# Fitting a nanobody to a strand and a helix

An exposed β-strand beside a helix poses a mixed chemical problem. The strand offers backbone groups for hydrogen bonding, while the helix puts greasy side chains right next to charged ones. A binder has to accommodate all three kinds of chemistry in a small space.

The target is a CBS domain-containing protein from Aureimonas, possibly just one domain of it: MFVVRMDYEDVRKFQAFRSVVDARSHARRCRDQDDLASESVRIFDVPDTVDAEIAVMAVRDGLGIPVVDTEADPAMILASMGLGTGLRI

The starting binder is a nanobody: QVQLQESGGGLVQPGGSLRLSCAASGSISNIRSTGWYRQAPGKQREQVATIYSDGGTYYADSVKGRFTISRDNAKNTVYLQMNSLKPEDTAVYYCNADQLISPDRIIESWGQGTQVTVSS

Predicted complex (target, then binder):
């Protein structure tokens, strides 16, 4: 499963998708609609489950494999990350 | 989504005690967990204590036996009782809550943080 994480000022939102195409489409809509910076929207692969609740909980807990978003530069996003990524599991 | 307000931080001597409060308001339904994280300057934010909707608790090893998390459901408030405080406990303490909005959607909410300073 694929999980989109959206970082707002005081909240993070997580939503699971069965396909990476749907996850990328959702990520693009959220960046455009909410005027979010590219580093504020991430996609994660959770390959070992088909359960949406398990997938979102795993990514909330810091698990999952980062997916390259073709409409964002992940290297630049990672270099700018300091807020909200320092949590331990 | 839930809104979180911390209180109870301050300056305390080593060996002292503080009680932090996290009052929840707004959309408080479907809260899976509420807890406390802390971040000292130059360090990563770490989980301190969490209370789950089923009453289960988690404590970091560094605080076990000294800190107690509790919940007052009538007041929608989670407390962190901090005893035997050490200079190493100096940090900004953040309240955090997870809401399971639907099977495929979680909202993680954060308070603004409250400073705890243990001066030696």
């Amino acid at each position: 499963m694929f999980v989109v994480r959206m970082d707002y000022e005081d909240v993070r939102k997580f939503q699971a998708f069965r396909s990476v195409v749907d996850a990328r489409s959702h990520a693009r809509r959220c960046r455009d609609q909410d005027d979010l910076a590219s580093e504020s929207v991430r996609i994660f692969d959770v390959p070992d489950t088909v359960d949406a609740e398990i997938a979102v909980m795993a990514v909330r807990d810091g698990l999952g494999i980062p997916v390259v978003d073709t409409e964002a530069d992940p290297a630049m996003i990672l270099a700018s990350m300091g807020l909200g990524t320092g949590l331990r599991i | 989504q839930v809104q979180l307000q911390e209180s109870g931080g301050g300056l305390v001597q080593p060996g002292g005690s503080l009680r932090l409060s996290c009052a929840a308001s707004g959309s408080i339904s479907n809260i899976r967990s509420t807890g406390w994280y802390r971040q000292a300057p130059g360090k990563q934010r770490e989980q301190v204590a969490t209370i789950y909707s089923d009453g289960g608790t988690y404590y970091a090893d560094s605080v076990k036996g000294r800190f107690t998390i509790s919940r007052d459901n009538a007041k929608n408030t989670v407390y962190l009782q901090m005893n035997s405080l050490k200079p190493e406990d100096t940090a900004v303490y953040y309240c955090n809550a997870d809401q399971l909005i639907s099977p495929d959607r979680i909202i993680e909410s954060w308070g603004q943080g409250t400073q705890v300073t243990v001066s030696s």

Every structure and binding effect here is a computed prediction, and none has been measured. Residues are numbered sequentially along each chain, without an antibody numbering scheme.

The nanobody's CDR3 loop runs along the target's strand, Val11 to Ala16, and reaches across to Glu53, Val56, Met57 and Arg60 on the helix. Each variant is made from the best design so far and compared with it. A mutation carries forward only when it improves on that design.

## CDR1 and the helix

R32E reverses the charge of the binder's Arg32, which rests against the target's Met57. Predicted binding to the target is sharply reduced. The model can no longer place the nanobody with confidence. The target's Glu53 and Asp61 lie nearby, so another carboxylate is probably repelled.

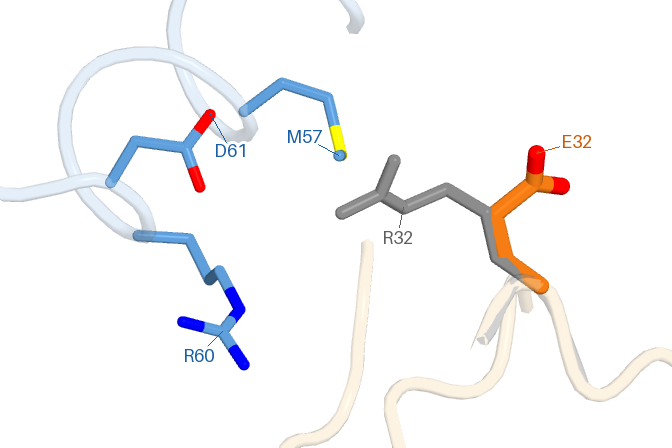
R32E overlaid on the earlier pose near Met57, Arg60 and Asp61, with the old side chain in gray, the new one in orange and target residues in blue. These views use one predicted model apiece and draw its polar contacts as dashes; only those that persist from model to model count as bonds in the text.

R32K puts lysine in the same spot beside Met57. With this mutation, the binder's predicted affinity is preserved. Lys32 trades the Met57 contact for a salt bridge to the target's Glu53. Together, the two variants suggest that charge matters more here than the exact contact. Arg32 stays.

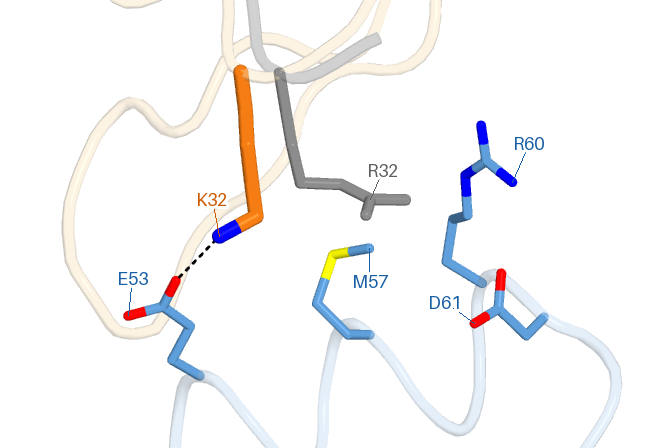
R32K with the target's Glu53, Met57, Arg60 and Asp61.

## CDR3 along the strand

R105F replaces the binder's Arg105, which lies against the target's Gln15. This variant is predicted to bind more strongly, and it becomes the best design so far. Phe105 keeps the Gln15 contact and also reaches the target's Lys13. A flat ring can plausibly cover the carbon stems of both side chains, and the swap removes a positive charge from near the lysine.

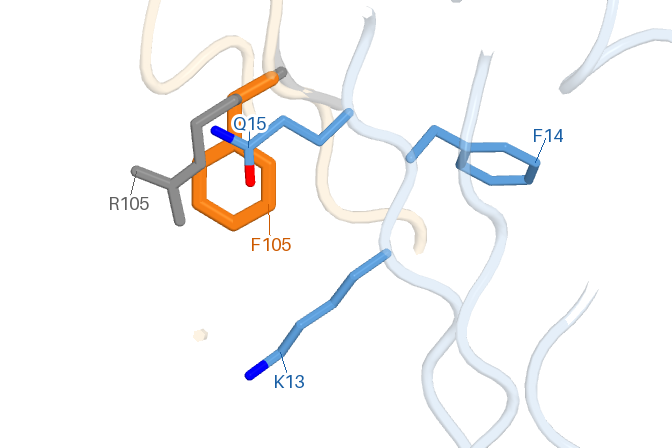
R105F with the target's Lys13, Phe14 and Gln15.

E108Y changes a binder residue with several jobs. Glu108 makes a backbone hydrogen bond to the target's Arg12, leans on Arg12 and Arg60, and forms a salt bridge with Arg60. If tested, the variant is expected to come out far behind the best design so far. No reliable binding arrangement emerges. Tyrosine is bulkier and uncharged, and either difference could matter between two arginines.

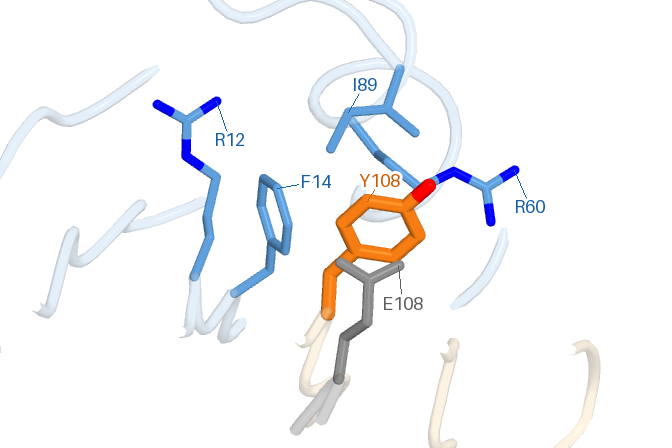
E108Y with the target's Arg12, Phe14, Arg60 and Ile89.

I107A trims the binder's Ile107, which sits against the target's Lys13. In the calculation, this hurts binding. Ala107 only grazes Val11, Arg12 and Lys13. The neighboring Ile106 picks up contacts with the target's Phe14 and Arg60, but these apparently cannot make up for the lost cover over the lysine's stem.

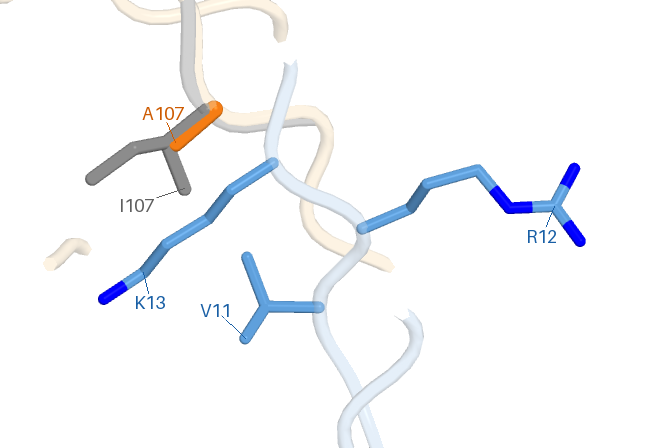
I107A with the target's Val11, Arg12 and Lys13.

## CDR3 between helix and strand

L100R adds a charge at the binder's Leu100, which just brushes the target's Glu53. Predicted binding is essentially unchanged, so leucine stays. Arg100 lies against Glu53 and forms a salt bridge with it, while the binder's Ile106 gains the target's Phe14 and Arg60 and loses Met57. An exposed ion pair often earns little, because water already solvates both charges well.

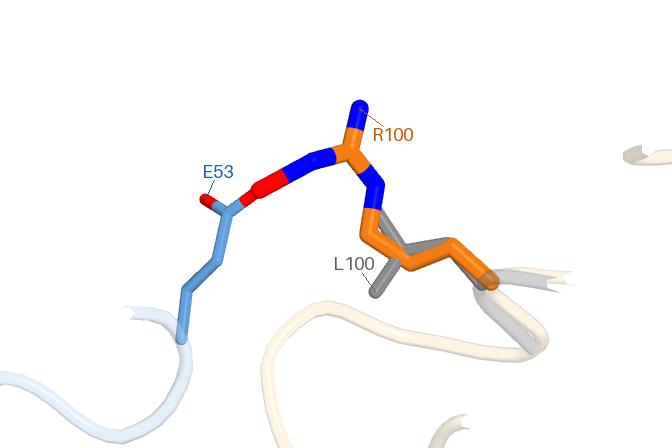
L100R with the target's Glu53.

F105L exchanges the ring that spans the target's Lys13 and Gln15 for a branched chain. The binder's computed affinity slips. Leu105 touches Gln15 but no longer reaches Lys13, which suggests that being hydrophobic is not enough at this position.

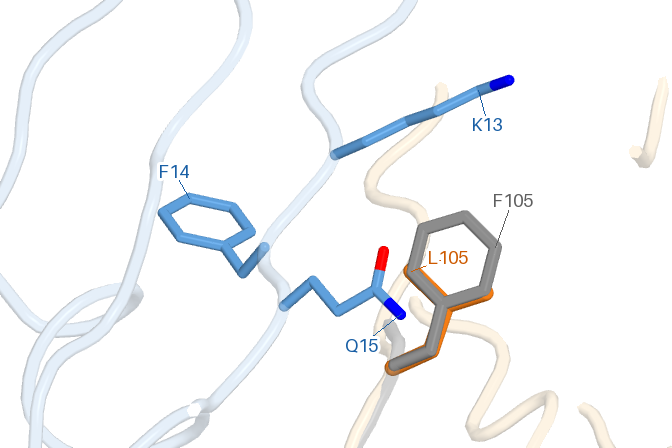
F105L with the target's Lys13, Phe14 and Gln15.

I106D places an acid at the binder's Ile106, whose backbone hydrogen bonds to the target's Phe14 while its side chain nestles against Val56 and Met57. The variant is predicted to bind far less strongly. The model finds no convincing way to dock it. Burying a carboxylate against nonpolar side chains would mean shedding its water for little in return.

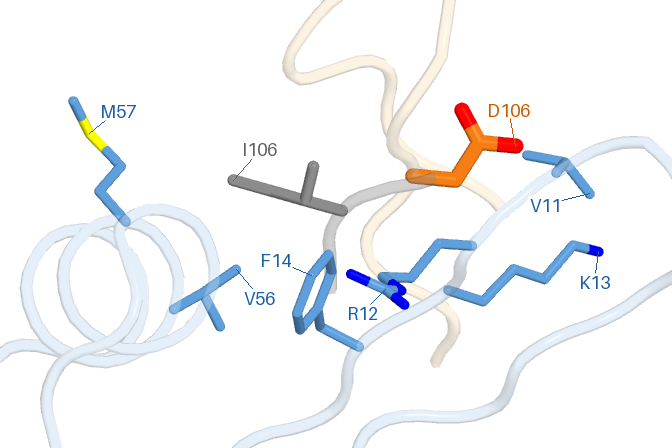
I106D with the target's Val11 to Phe14, Val56 and Met57.

I106R brings the opposite charge to that same patch of Val56 and Met57. It is expected to finish far behind the best design so far. Again the position of the nanobody becomes uncertain. Arginine is long and would sit close to the target's Arg60, but the simplest reading of both results is that this pocket disfavors charge of either sign.

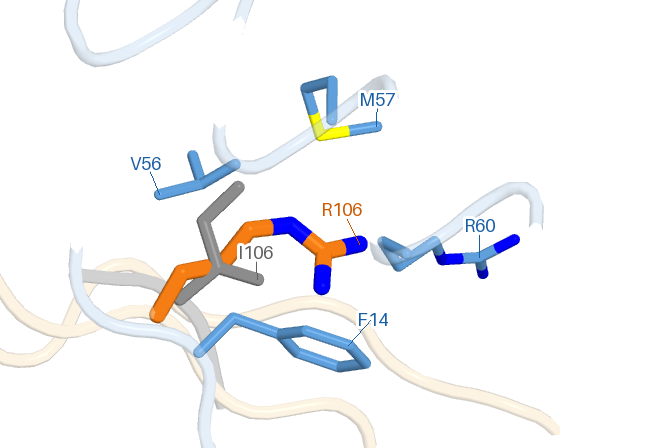
I106R overlaid on the earlier pose, with the target's Phe14, Val56, Met57 and Arg60.

F105I puts a β-branched side chain in place of the ring over the target's Lys13 and Gln15. This hurts modelled binding. Ile105 still touches both residues, but the binder's Ile107 loses its own hold on Lys13. Touching the same partners seems to be no substitute for the broad face of a ring.

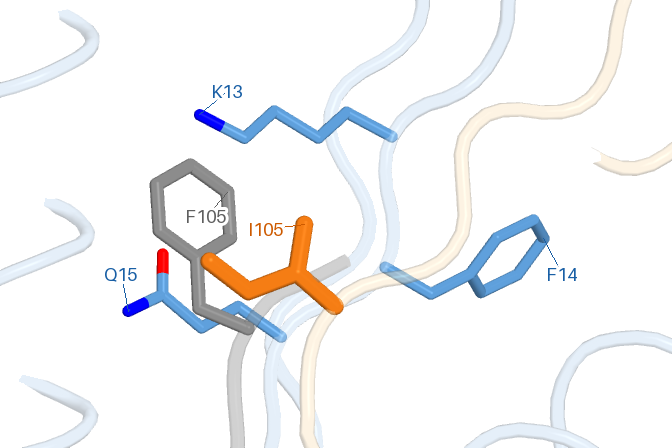
F105I with the target's Lys13, Phe14 and Gln15.

L100P puts proline at the binder's Leu100, with its light touch on the target's Glu53. Predicted binding is reduced. Pro100 makes no lasting contact with the target. Since so little contact is lost, the likelier cost is proline's restricted backbone, which may distort the loop.

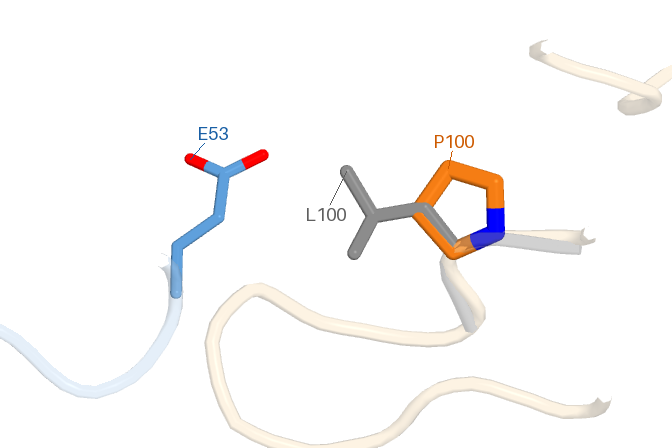
L100P with the target's Glu53.

I106L moves a single methyl branch in the binder residue that pairs with the target's Phe14 backbone and rests on Val56 and Met57. Predicted affinity climbs steeply, and the best design so far becomes R105F+I106L. Leu106 keeps the backbone hydrogen bond and fits against Phe14, Val56, Met57 and Arg60 all at once. Branching one carbon farther from the backbone probably lets it fill the pocket between strand and helix more snugly.

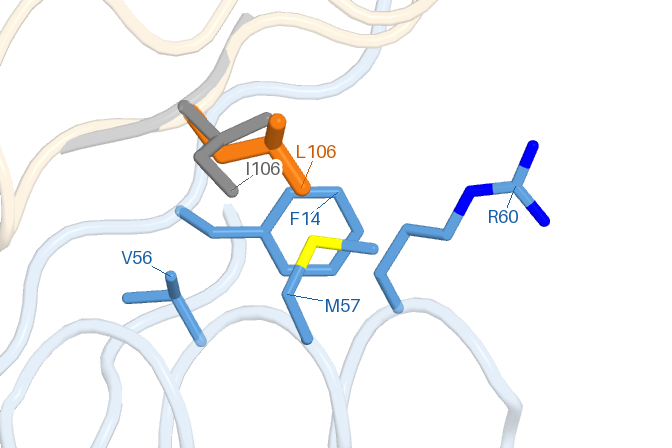
I106L with the target's Phe14, Val56, Met57 and Arg60.

## Around the target's Arg60

D98Q neutralizes the binder's Asp98, which lies against the target's Arg60 and forms a salt bridge with it. The variant is predicted to bind more strongly, so D98Q joins the best design so far. Gln98 only skims Met57 and Arg60, and the binder's Asn96 loses its hydrogen bond to Arg60 as well. The contacts do not explain the gain. One possibility is that partly burying the aspartate costs more than its salt bridge repays.

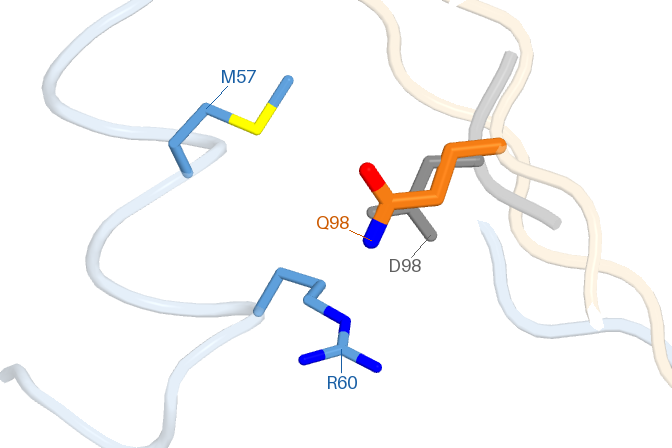
D98Q with the target's Met57 and Arg60.

E108M removes the other acid paired with the target's Arg60, at a position whose backbone also bonds to Arg12. This variant should fall far behind the best design so far in predicted binding. The model cannot settle on a trustworthy complex. Methionine is flexible and close to glutamate in size, so the missing charge is the likely explanation shared with E108Y.

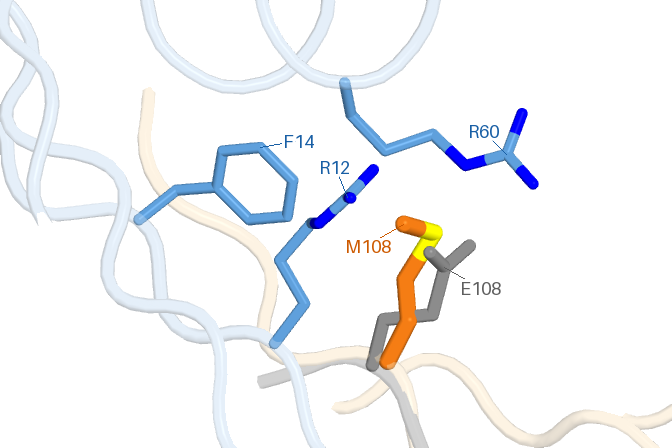
E108M overlaid on the earlier pose, with the target's Arg12, Phe14 and Arg60.

L106W enlarges the binder's Leu106, which touches the target's Phe14, Val56, Met57 and Arg60. This badly hurts computed binding. Trp106 keeps the backbone bond and all of those partners except Met57. Elsewhere on the binder, Arg32 leaves Met57, Tyr37 loses a hydrogen bond to Arg60, and Glu108 no longer lies snugly against Arg60. The indole seems too large for the pocket and may wedge the surrounding surfaces apart.

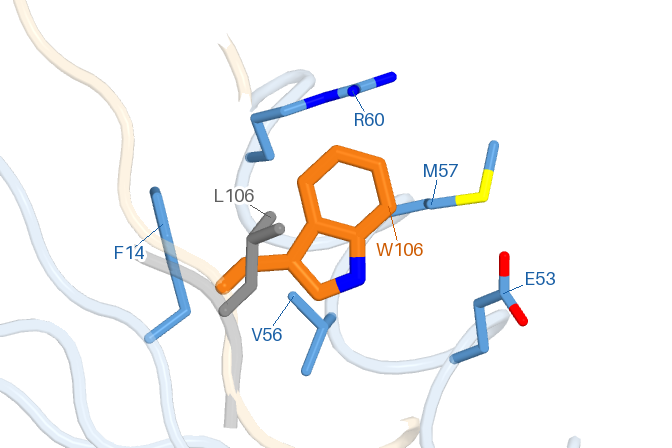
L106W with the target's Phe14, Glu53, Val56, Met57 and Arg60.

## Across CDR1 and CDR3

S29R alters the binder's Ser29, a CDR1 residue with no regular partner on the target. Predicted binding is about the same, and serine stays. Arg29 finds no partner either, so the position is probably too far from the interface to matter.

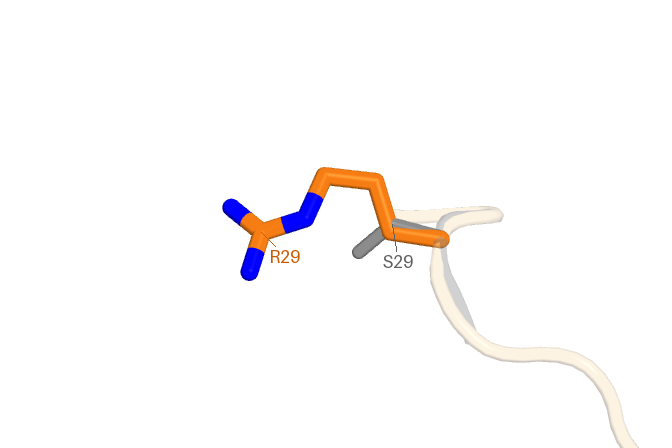
S29R with the earlier binder overlaid on the new pose and no target residue close enough to draw.

F105G deletes the side chain that covers the target's Lys13 and Gln15. The binder's predicted affinity drops steeply. Gly105 makes only glancing contact with Phe14 and Gln15, and the loop rearranges. The backbones of the binder's Pro103 and Asp104 gain hydrogen bonds to Gln15, and Arg32 forms a salt bridge with Glu53. However, Leu100 and Pro103 let go of Glu53, and Leu106 loses Met57. The ring may therefore help hold the loop in place, as well as supplying contacts of its own.

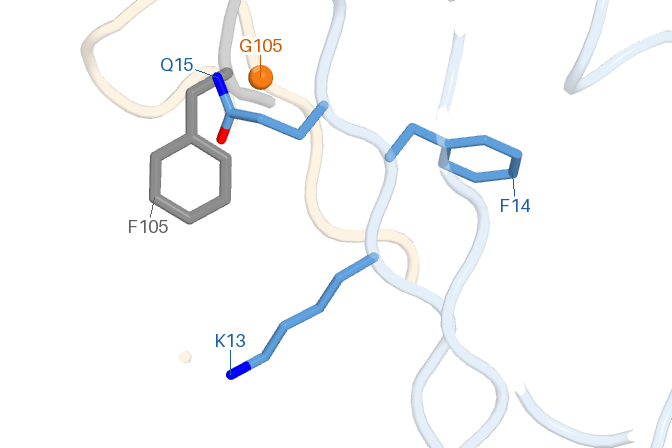
F105G with the target's Lys13, Phe14 and Gln15.

L100R returns on the updated design, where the binder's Leu100 now rests fully against the target's Glu53. The variant is predicted to bind about as strongly and is not kept. Arg100 touches Glu53 and Met57 and again makes a salt bridge with Glu53. As before, the ion pair probably gains about as much as it costs in lost hydration.

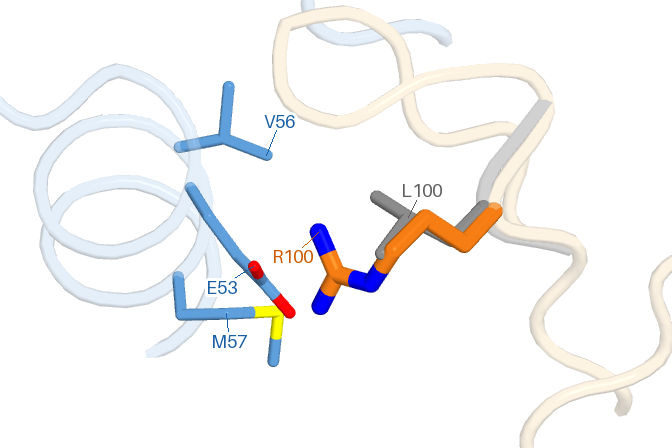
L100R with the target's Glu53, Val56 and Met57.

## The whole interface

The best design overall is D98Q+R105F+I106L. It is predicted to bind far better than the starting nanobody, and its interface is modelled with confidence.

Its sequence is: QVQLQESGGGLVQPGGSLRLSCAASGSISNIRSTGWYRQAPGKQREQVATIYSDGGTYYADSVKGRFTISRDNAKNTVYLQMNSLKPEDTAVYYCNAQQLISPDFLIESWGQGTQVTVSS

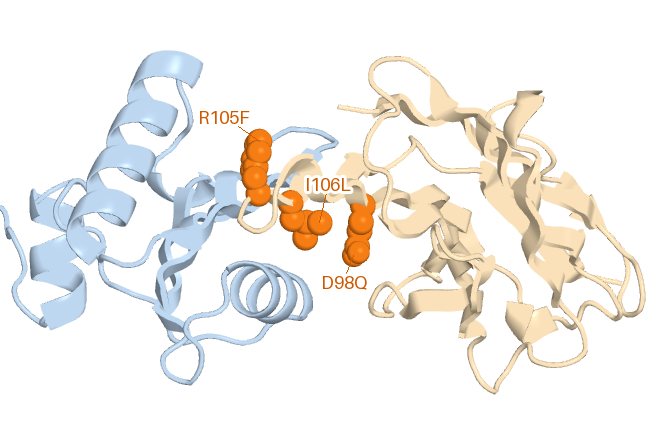
The final complex, with the target in pale blue, the binder in pale orange and the side chains changed by D98Q+R105F+I106L as orange spheres.

The predictions favor a binder that pairs its backbone with the target's strand. Here the binder's Asp104, Leu106, Glu108 and Trp110 bond to the target's Ala16, Phe14, Arg12 and Asp10, respectively, while Pro103 bonds to Glu53 on the helix.

Four consecutive binder side chains appear to carry the interface. Position 105 favors an aromatic ring over the target's Lys13 and Gln15. Position 106 favors a medium-sized hydrophobe, with leucine the best tried, in the pocket formed by Phe14, Val56, Met57 and Arg60. Position 107 needs more nonpolar bulk than alanine to cover Lys13, and position 108 needs its negative charge opposite Arg60.

Around this core, the predictions accept either arginine or lysine at binder position 32 and prefer glutamine to aspartate at 98. They argue against an acid at 32, proline at 100, aliphatic residues or glycine at 105, a charge or a large ring at 106, and a neutral residue at 108. Extra salt bridges to the target's Glu53 bring no clear predicted gain, and the largest modelled improvement comes from a better nonpolar fit between strand and helix.